Shaping a Nanobody Interface Against a Histidine Kinase

The target was a histidine kinase from Pseudomonadota, possibly a single domain of it. The site was a helical surface mixing acidic and basic side chains with a few nonpolar ones.

Target sequence: MSTRMTFLRIVLSLLLGASPLSGALFSAPFVGGAAQAQAPKLGNLASFRTIVADSKALLDKNDLPGAKARLKDLETAWDEAEAGLKPRAAADWHTLDKAIDRALTAVRATSPDLGACRSAVDDVVITIDRVAGKP

Starting nanobody (VHH): QVQLQESGGGLVQAGGSLRLSCAASGSISGLYRMGWYRQAPGKEREQVAGIKRYSRPKYADSVKGRFTISRDNDTVYLQMNSLKPEDTAVYYCAANSYGSPGYSDDYEYWGQGTQVTVSS

Numbering runs sequentially along each chain and follows no antibody scheme. Structures and outcomes alike were computed rather than measured, each effect reflecting a model's assessment of its predicted interface.

Initially, all three binding loops reached the target. In CDR1, Y32 lay against target D97, K98 and D101. In CDR2, K52, R56 and K58 formed salt bridges with target D97, D79 and E82, respectively. In CDR3, Y98 rested on target K98, D101 and R102, while D105 paired with target K86. Each mutant was made from, and compared with, the best design so far, called the working design. Swaps always refer to nanobody residues.

1. S100R+G102L, in CDR3, gave a better predicted binder and became the working design. Position 100 kept its backbone hydrogen bond to target K98. Leucine settled against target H94 and K98, which glycine had only grazed. Covering the histidine ring and lysine's hydrocarbon stem plausibly helped, although neither swap was tested alone.

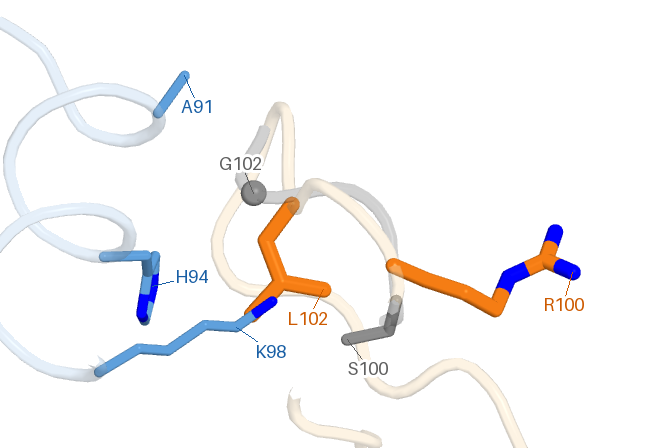
G102L and S100R near target A91, H94 and K98, with old side chains gray, new ones orange and target residues blue. These views use one predicted model apiece and draw its polar contacts as dashes; the description keeps to bonds found in a majority of the models.

2. Y54A+P57T, in CDR2, was strongly favored by the calculation and carried forward. Tyrosine had leaned on target T105 and R108. Alanine met target L104 instead, and backbone hydrogen bonding extended from target R108 to include D101 and T105. Nanobody R53 gained a backbone hydrogen bond to target D101, and nanobody R56 reached target E75 and D97. The smaller residue may have let the loop seat more closely, though position 57, without lasting contacts before or after, could also have reshaped it.

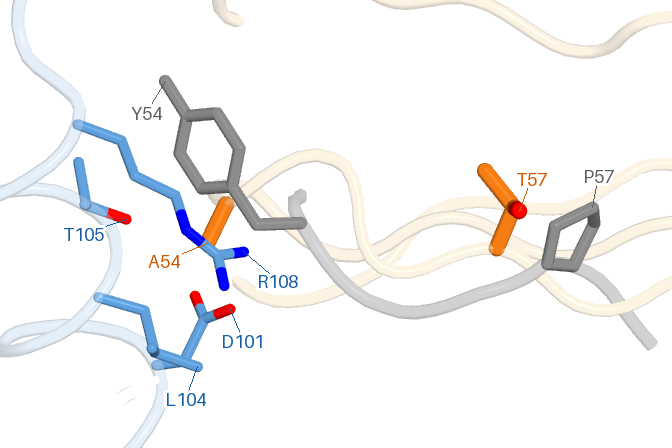
Y54A and P57T with target D101, L104, T105 and R108.

3. Y103R made a far poorer predicted binder. This CDR3 tyrosine had rested on target A91, and the mutant could not be placed reliably. A charged side chain may have suited that small nonpolar contact badly, at least in this version of the loop.

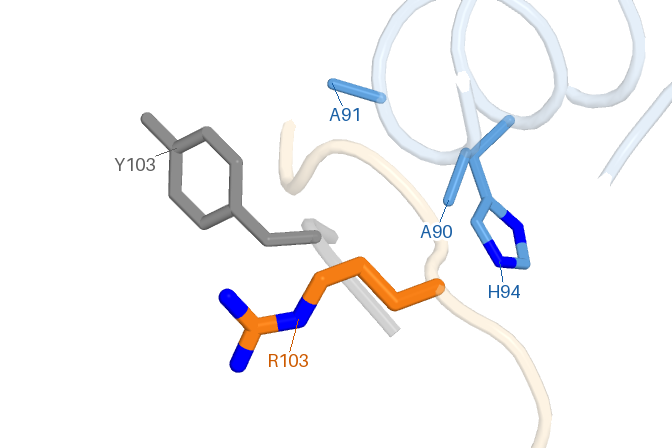
Y103R overlaid on the earlier pose, beside target A90, A91 and H94.

4. G99Y+Y103R was strongly disfavored by the calculation. Nanobody G99 had made no lasting contact, and placing tyrosine there did not compensate for the swap beside target A91. Again, no dependable pose emerged.

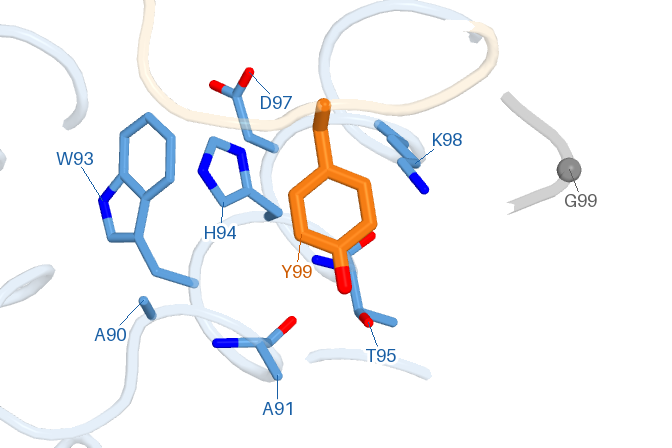
G99Y overlaid on the earlier pose, with target A90, A91, W93, H94, T95, D97 and K98.

5. S97D+G99Y+Y103R+S104G produced a better predicted binder, and all four swaps were kept. Nanobody position 97 went from brushing target K98 to forming a backbone hydrogen bond with it, while the other three made only glancing contacts. Comparison with mutant 4 showed that S97D and S104G together rescued the other pair. An acidic residue near lysine, a more flexible loop, or both could have been responsible.

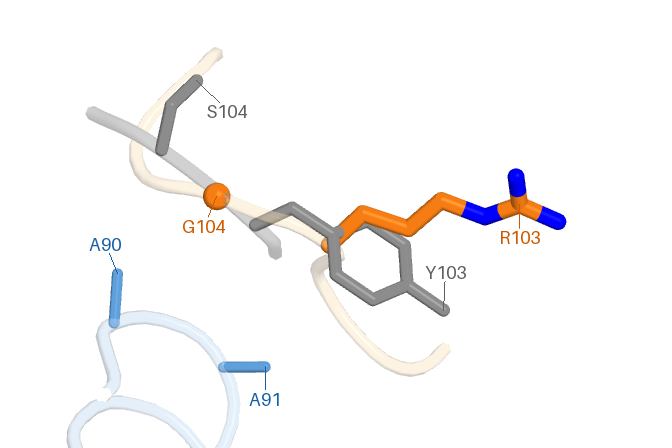
Y103R and S104G beside target A90 and A91.

6. A54Y+R56K+Y99M+G104A was heavily disfavored by the calculation. The pose shifted, and tyrosine 54 lay against target E75, D101 and L104 without alanine's backbone hydrogen bonds. Arginine 56 had bridged target D79, D97 and D101, whereas lysine reached only the first. The CDR3 positions had little contact to lose, so the CDR2 swaps seemed the likelier causes.

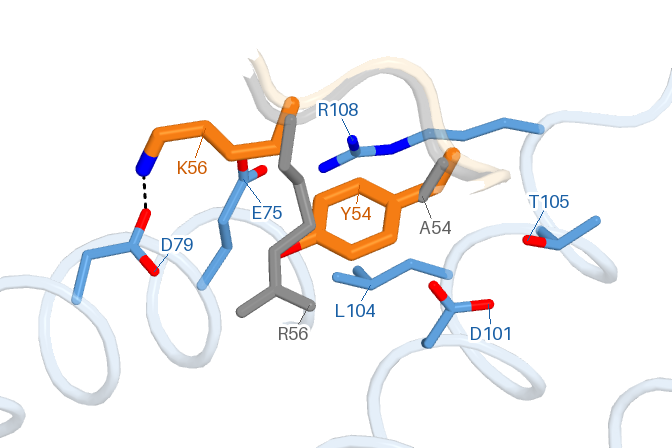
A54Y and R56K near target E75, D79, D101, L104, T105 and R108, with the old binder overlaid on the new pose.

7. R53S, in CDR2, yielded a poorer predicted binder. Arginine had made a backbone hydrogen bond to target D101 and lain against target T105. Serine still bonded to the aspartate, but in a different pose without the threonine contact, suggesting that the longer side chain helped position the loop.

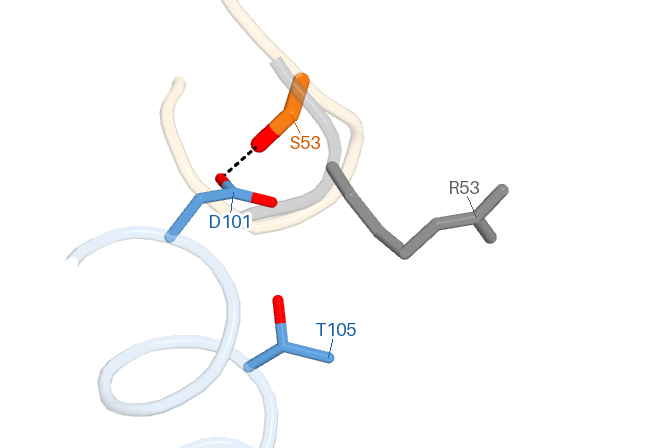
R53S beside target D101 and T105.

8. P101Y, in CDR3, gave a far poorer predicted binder. Proline had no persistent contact, whereas tyrosine reached target A91. However, nanobody R53 and A54 lost their contacts with target T105, nanobody D97 lost its bond to target K98, and nanobody R33 approached the similarly charged target K86. Proline probably mattered through loop shape.

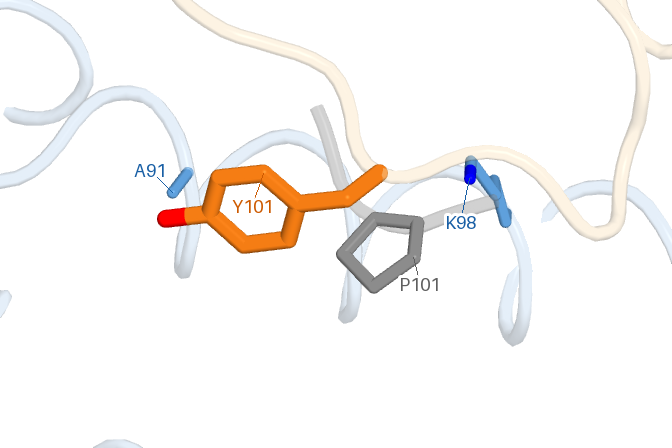
P101Y with target A91 and K98.

9. Y32F was strongly disfavored by the calculation. This CDR1 tyrosine had hydrogen bonded to target H94 and D97 while its ring lay on target D97 and K98. Removing only the hydroxyl left no reliable pose, implying that the position needed polar bonding as well as a ring.

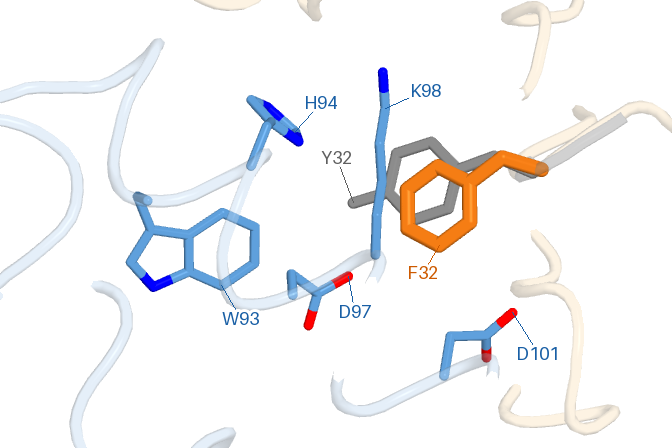
Y32F overlaid on the earlier pose, among target W93, H94, D97, K98 and D101.

10. R56F made a much poorer predicted binder, with no trustworthy pose. Arginine had formed salt bridges with target D79, D97 and D101 and touched target E75 and L104. An uncharged ring presumably could not satisfy that acidic cluster.

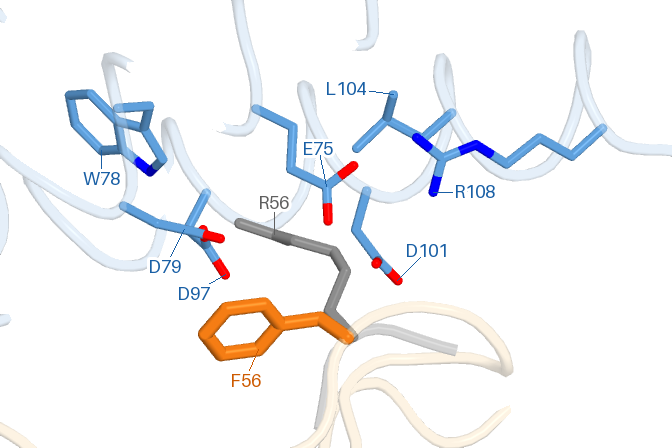
R56F overlaid on the earlier pose, near target E75, D79, D97, D101 and L104.

11. P101R was also heavily disfavored by the calculation. Proline had no regular target contact to lose, and the mutant's placement was too uncertain to interpret. Together with mutant 8, this pointed to a structural role for proline's constrained backbone.

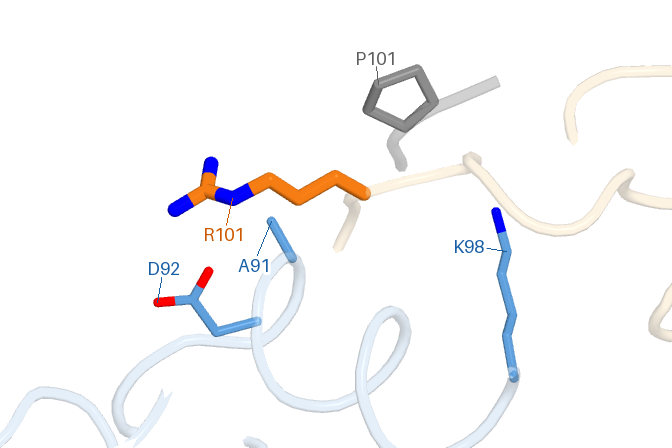
P101R overlaid on the earlier pose, near target A91, D92 and K98.

12. Y32P+R56I+K58L+Y99S gave a far poorer predicted binder that could not be positioned with confidence. The swaps removed the tyrosine bonded to target H94 and D97, the arginine in the acidic cluster, and the lysine paired with target E82. Nanobody Y99 had merely skimmed target K98. The lost polar interactions were a likely cause, but their shares could not be separated.

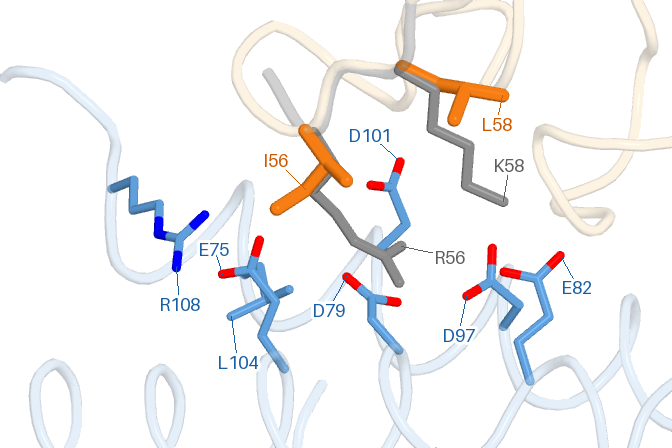
R56I and K58L overlaid on the earlier pose, near target E75, D79, E82, D97 and D101.

13. Y32W+R103N was disfavored by the calculation. Tryptophan stayed against target D97 and K98 but lacked tyrosine's hydrogen bonds, while position 103 remained peripheral. CDR2 also lost its contacts with target T105, and nanobody D97 its bond to target K98. The result fitted a role for the tyrosine hydroxyl, though R103N may have contributed.

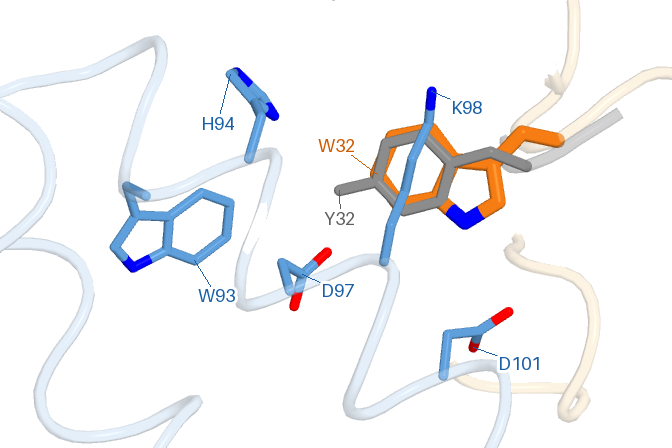
Y32W among target W93, H94, D97, K98 and D101.

14. Y98L+R100S produced a much poorer predicted binder. Tyrosine had covered target K98 and R102 and hydrogen bonded to target D101, whereas leucine scarcely reached the lysine. Both CDR3 positions lost their backbone bonds to target K98, and CDR2 lost hold of target T105. Leucine probably lacked the necessary reach and polarity, although its effect was not isolated.

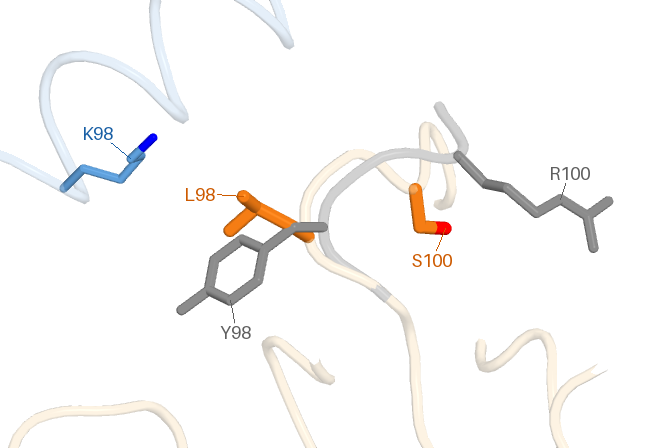
Y98L and R100S beside target K98, with the old binder overlaid on the new pose.

15. S55G, in CDR2, was favored by the calculation and joined the working design. Neither residue made sustained contact with the target, so local contacts did not explain the gain. Nanobody Y32 did gain packing against target D101, perhaps because glycine allowed a small backbone adjustment.

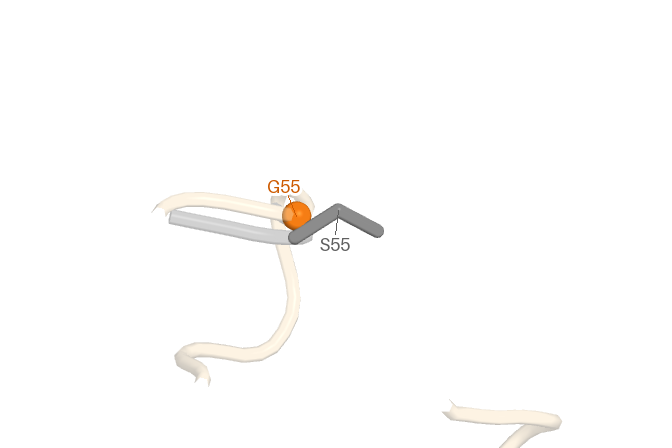
S55G, with no target residue close enough to be drawn.

16. Y32R+Y98W+R100S+L102G was strongly disfavored by the calculation. Arginine 32 replaced tyrosine's hydrogen bond with salt bridges to target D97 and D101, and position 100 kept its backbone bond. Tryptophan 98 retained packing but lost the hydrogen bond to target D101, while glycine 102 gave up close contact with target H94 and K98. The new salt bridges apparently could not offset those losses.

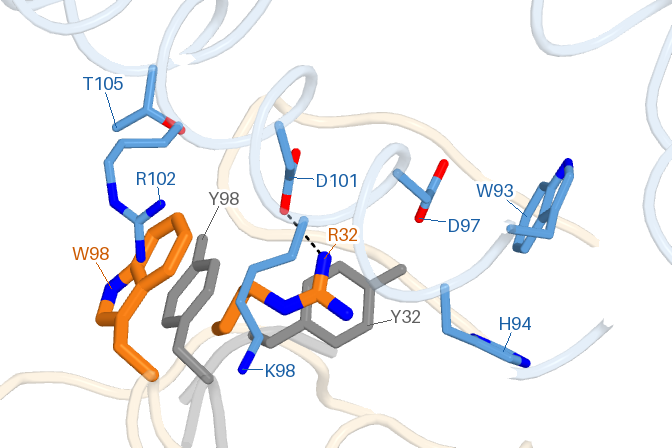
Y32R and Y98W with target W93, H94, D97, K98, D101, R102 and T105.

17. R53Y made a poorer predicted binder. Tyrosine preserved arginine's contacts with target D101 and T105, so the cost seemed indirect. Nanobody A54 gained packing on those same residues but lost its backbone bond to target R108, while nanobody Y32 and Y98 lost packing on target D97 and K98, respectively.

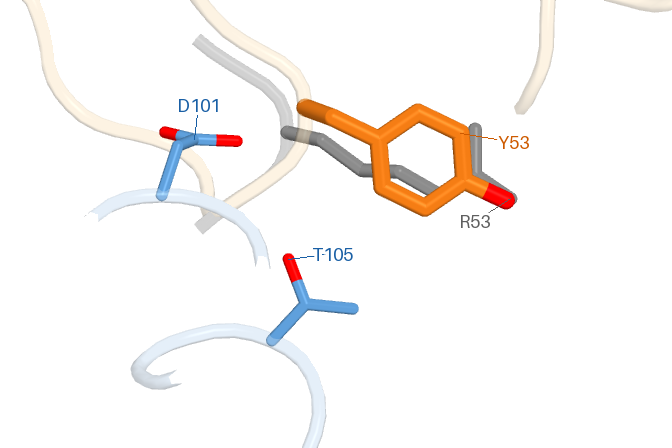
R53Y beside target D101 and T105.

18. Y32N gave a far poorer predicted binder. Asparagine still touched target K98 but lost target D97 and D101. Nanobody Y98 also lost its packing on target K98 and its bond to target D101. New CDR3 contacts with target R102 and K86 did not compensate, suggesting that a short polar residue could not replace tyrosine's ring and reach.

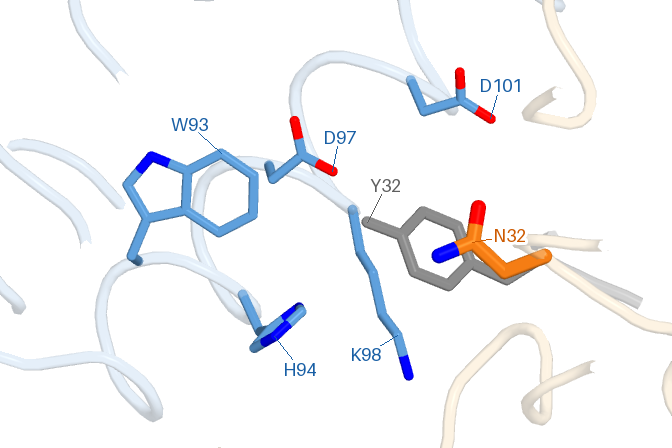
Y32N among target W93, H94, D97, K98 and D101.

The best design overall was mutant 15, a far better predicted binder than the start. It carried Y54A+S55G+P57T+S97D+G99Y+S100R+G102L+Y103R+S104G.

Final sequence: QVQLQESGGGLVQAGGSLRLSCAASGSISGLYRMGWYRQAPGKEREQVAGIKRAGRTKYADSVKGRFTISRDNDTVYLQMNSLKPEDTAVYYCAANDYYRPLRGDDYEYWGQGTQVTVSS

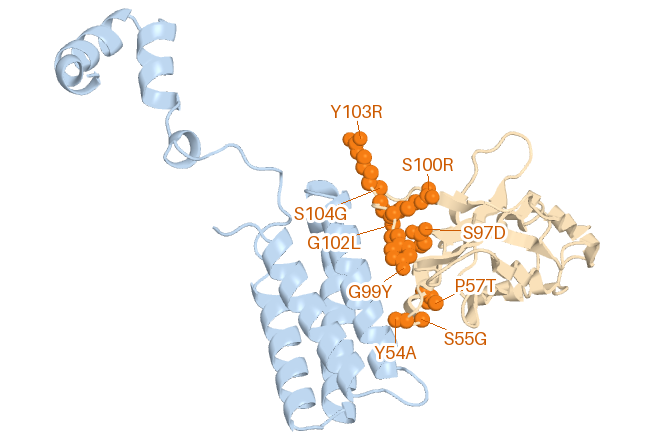
The final complex, with the target pale blue, the binder pale orange and side chains that differ from the start as orange spheres.

Against this target, the predictions favored a basic CDR2 facing the acidic residues: nanobody R56 spanning target D79, D97 and D101, supported by nanobody K52 and K58 at target D97 and E82. They also favored arginine at nanobody position 53, followed by small residues at 54 and 55, with backbone hydrogen bonds to target D101, T105 and R108.

Around target K98, the preferred design placed tyrosines at nanobody positions 32 and 98, each combining ring packing with a hydrogen bond to an aspartate, and leucine at 102. Nanobody P101 apparently maintained the loop's shape, and nanobody D105 paired with target K86. The predictions argued against replacing either tyrosine, R53, R56 or P101, and against bulk at position 54, although the evidence at 54, 98 and 102 came only from combined swaps.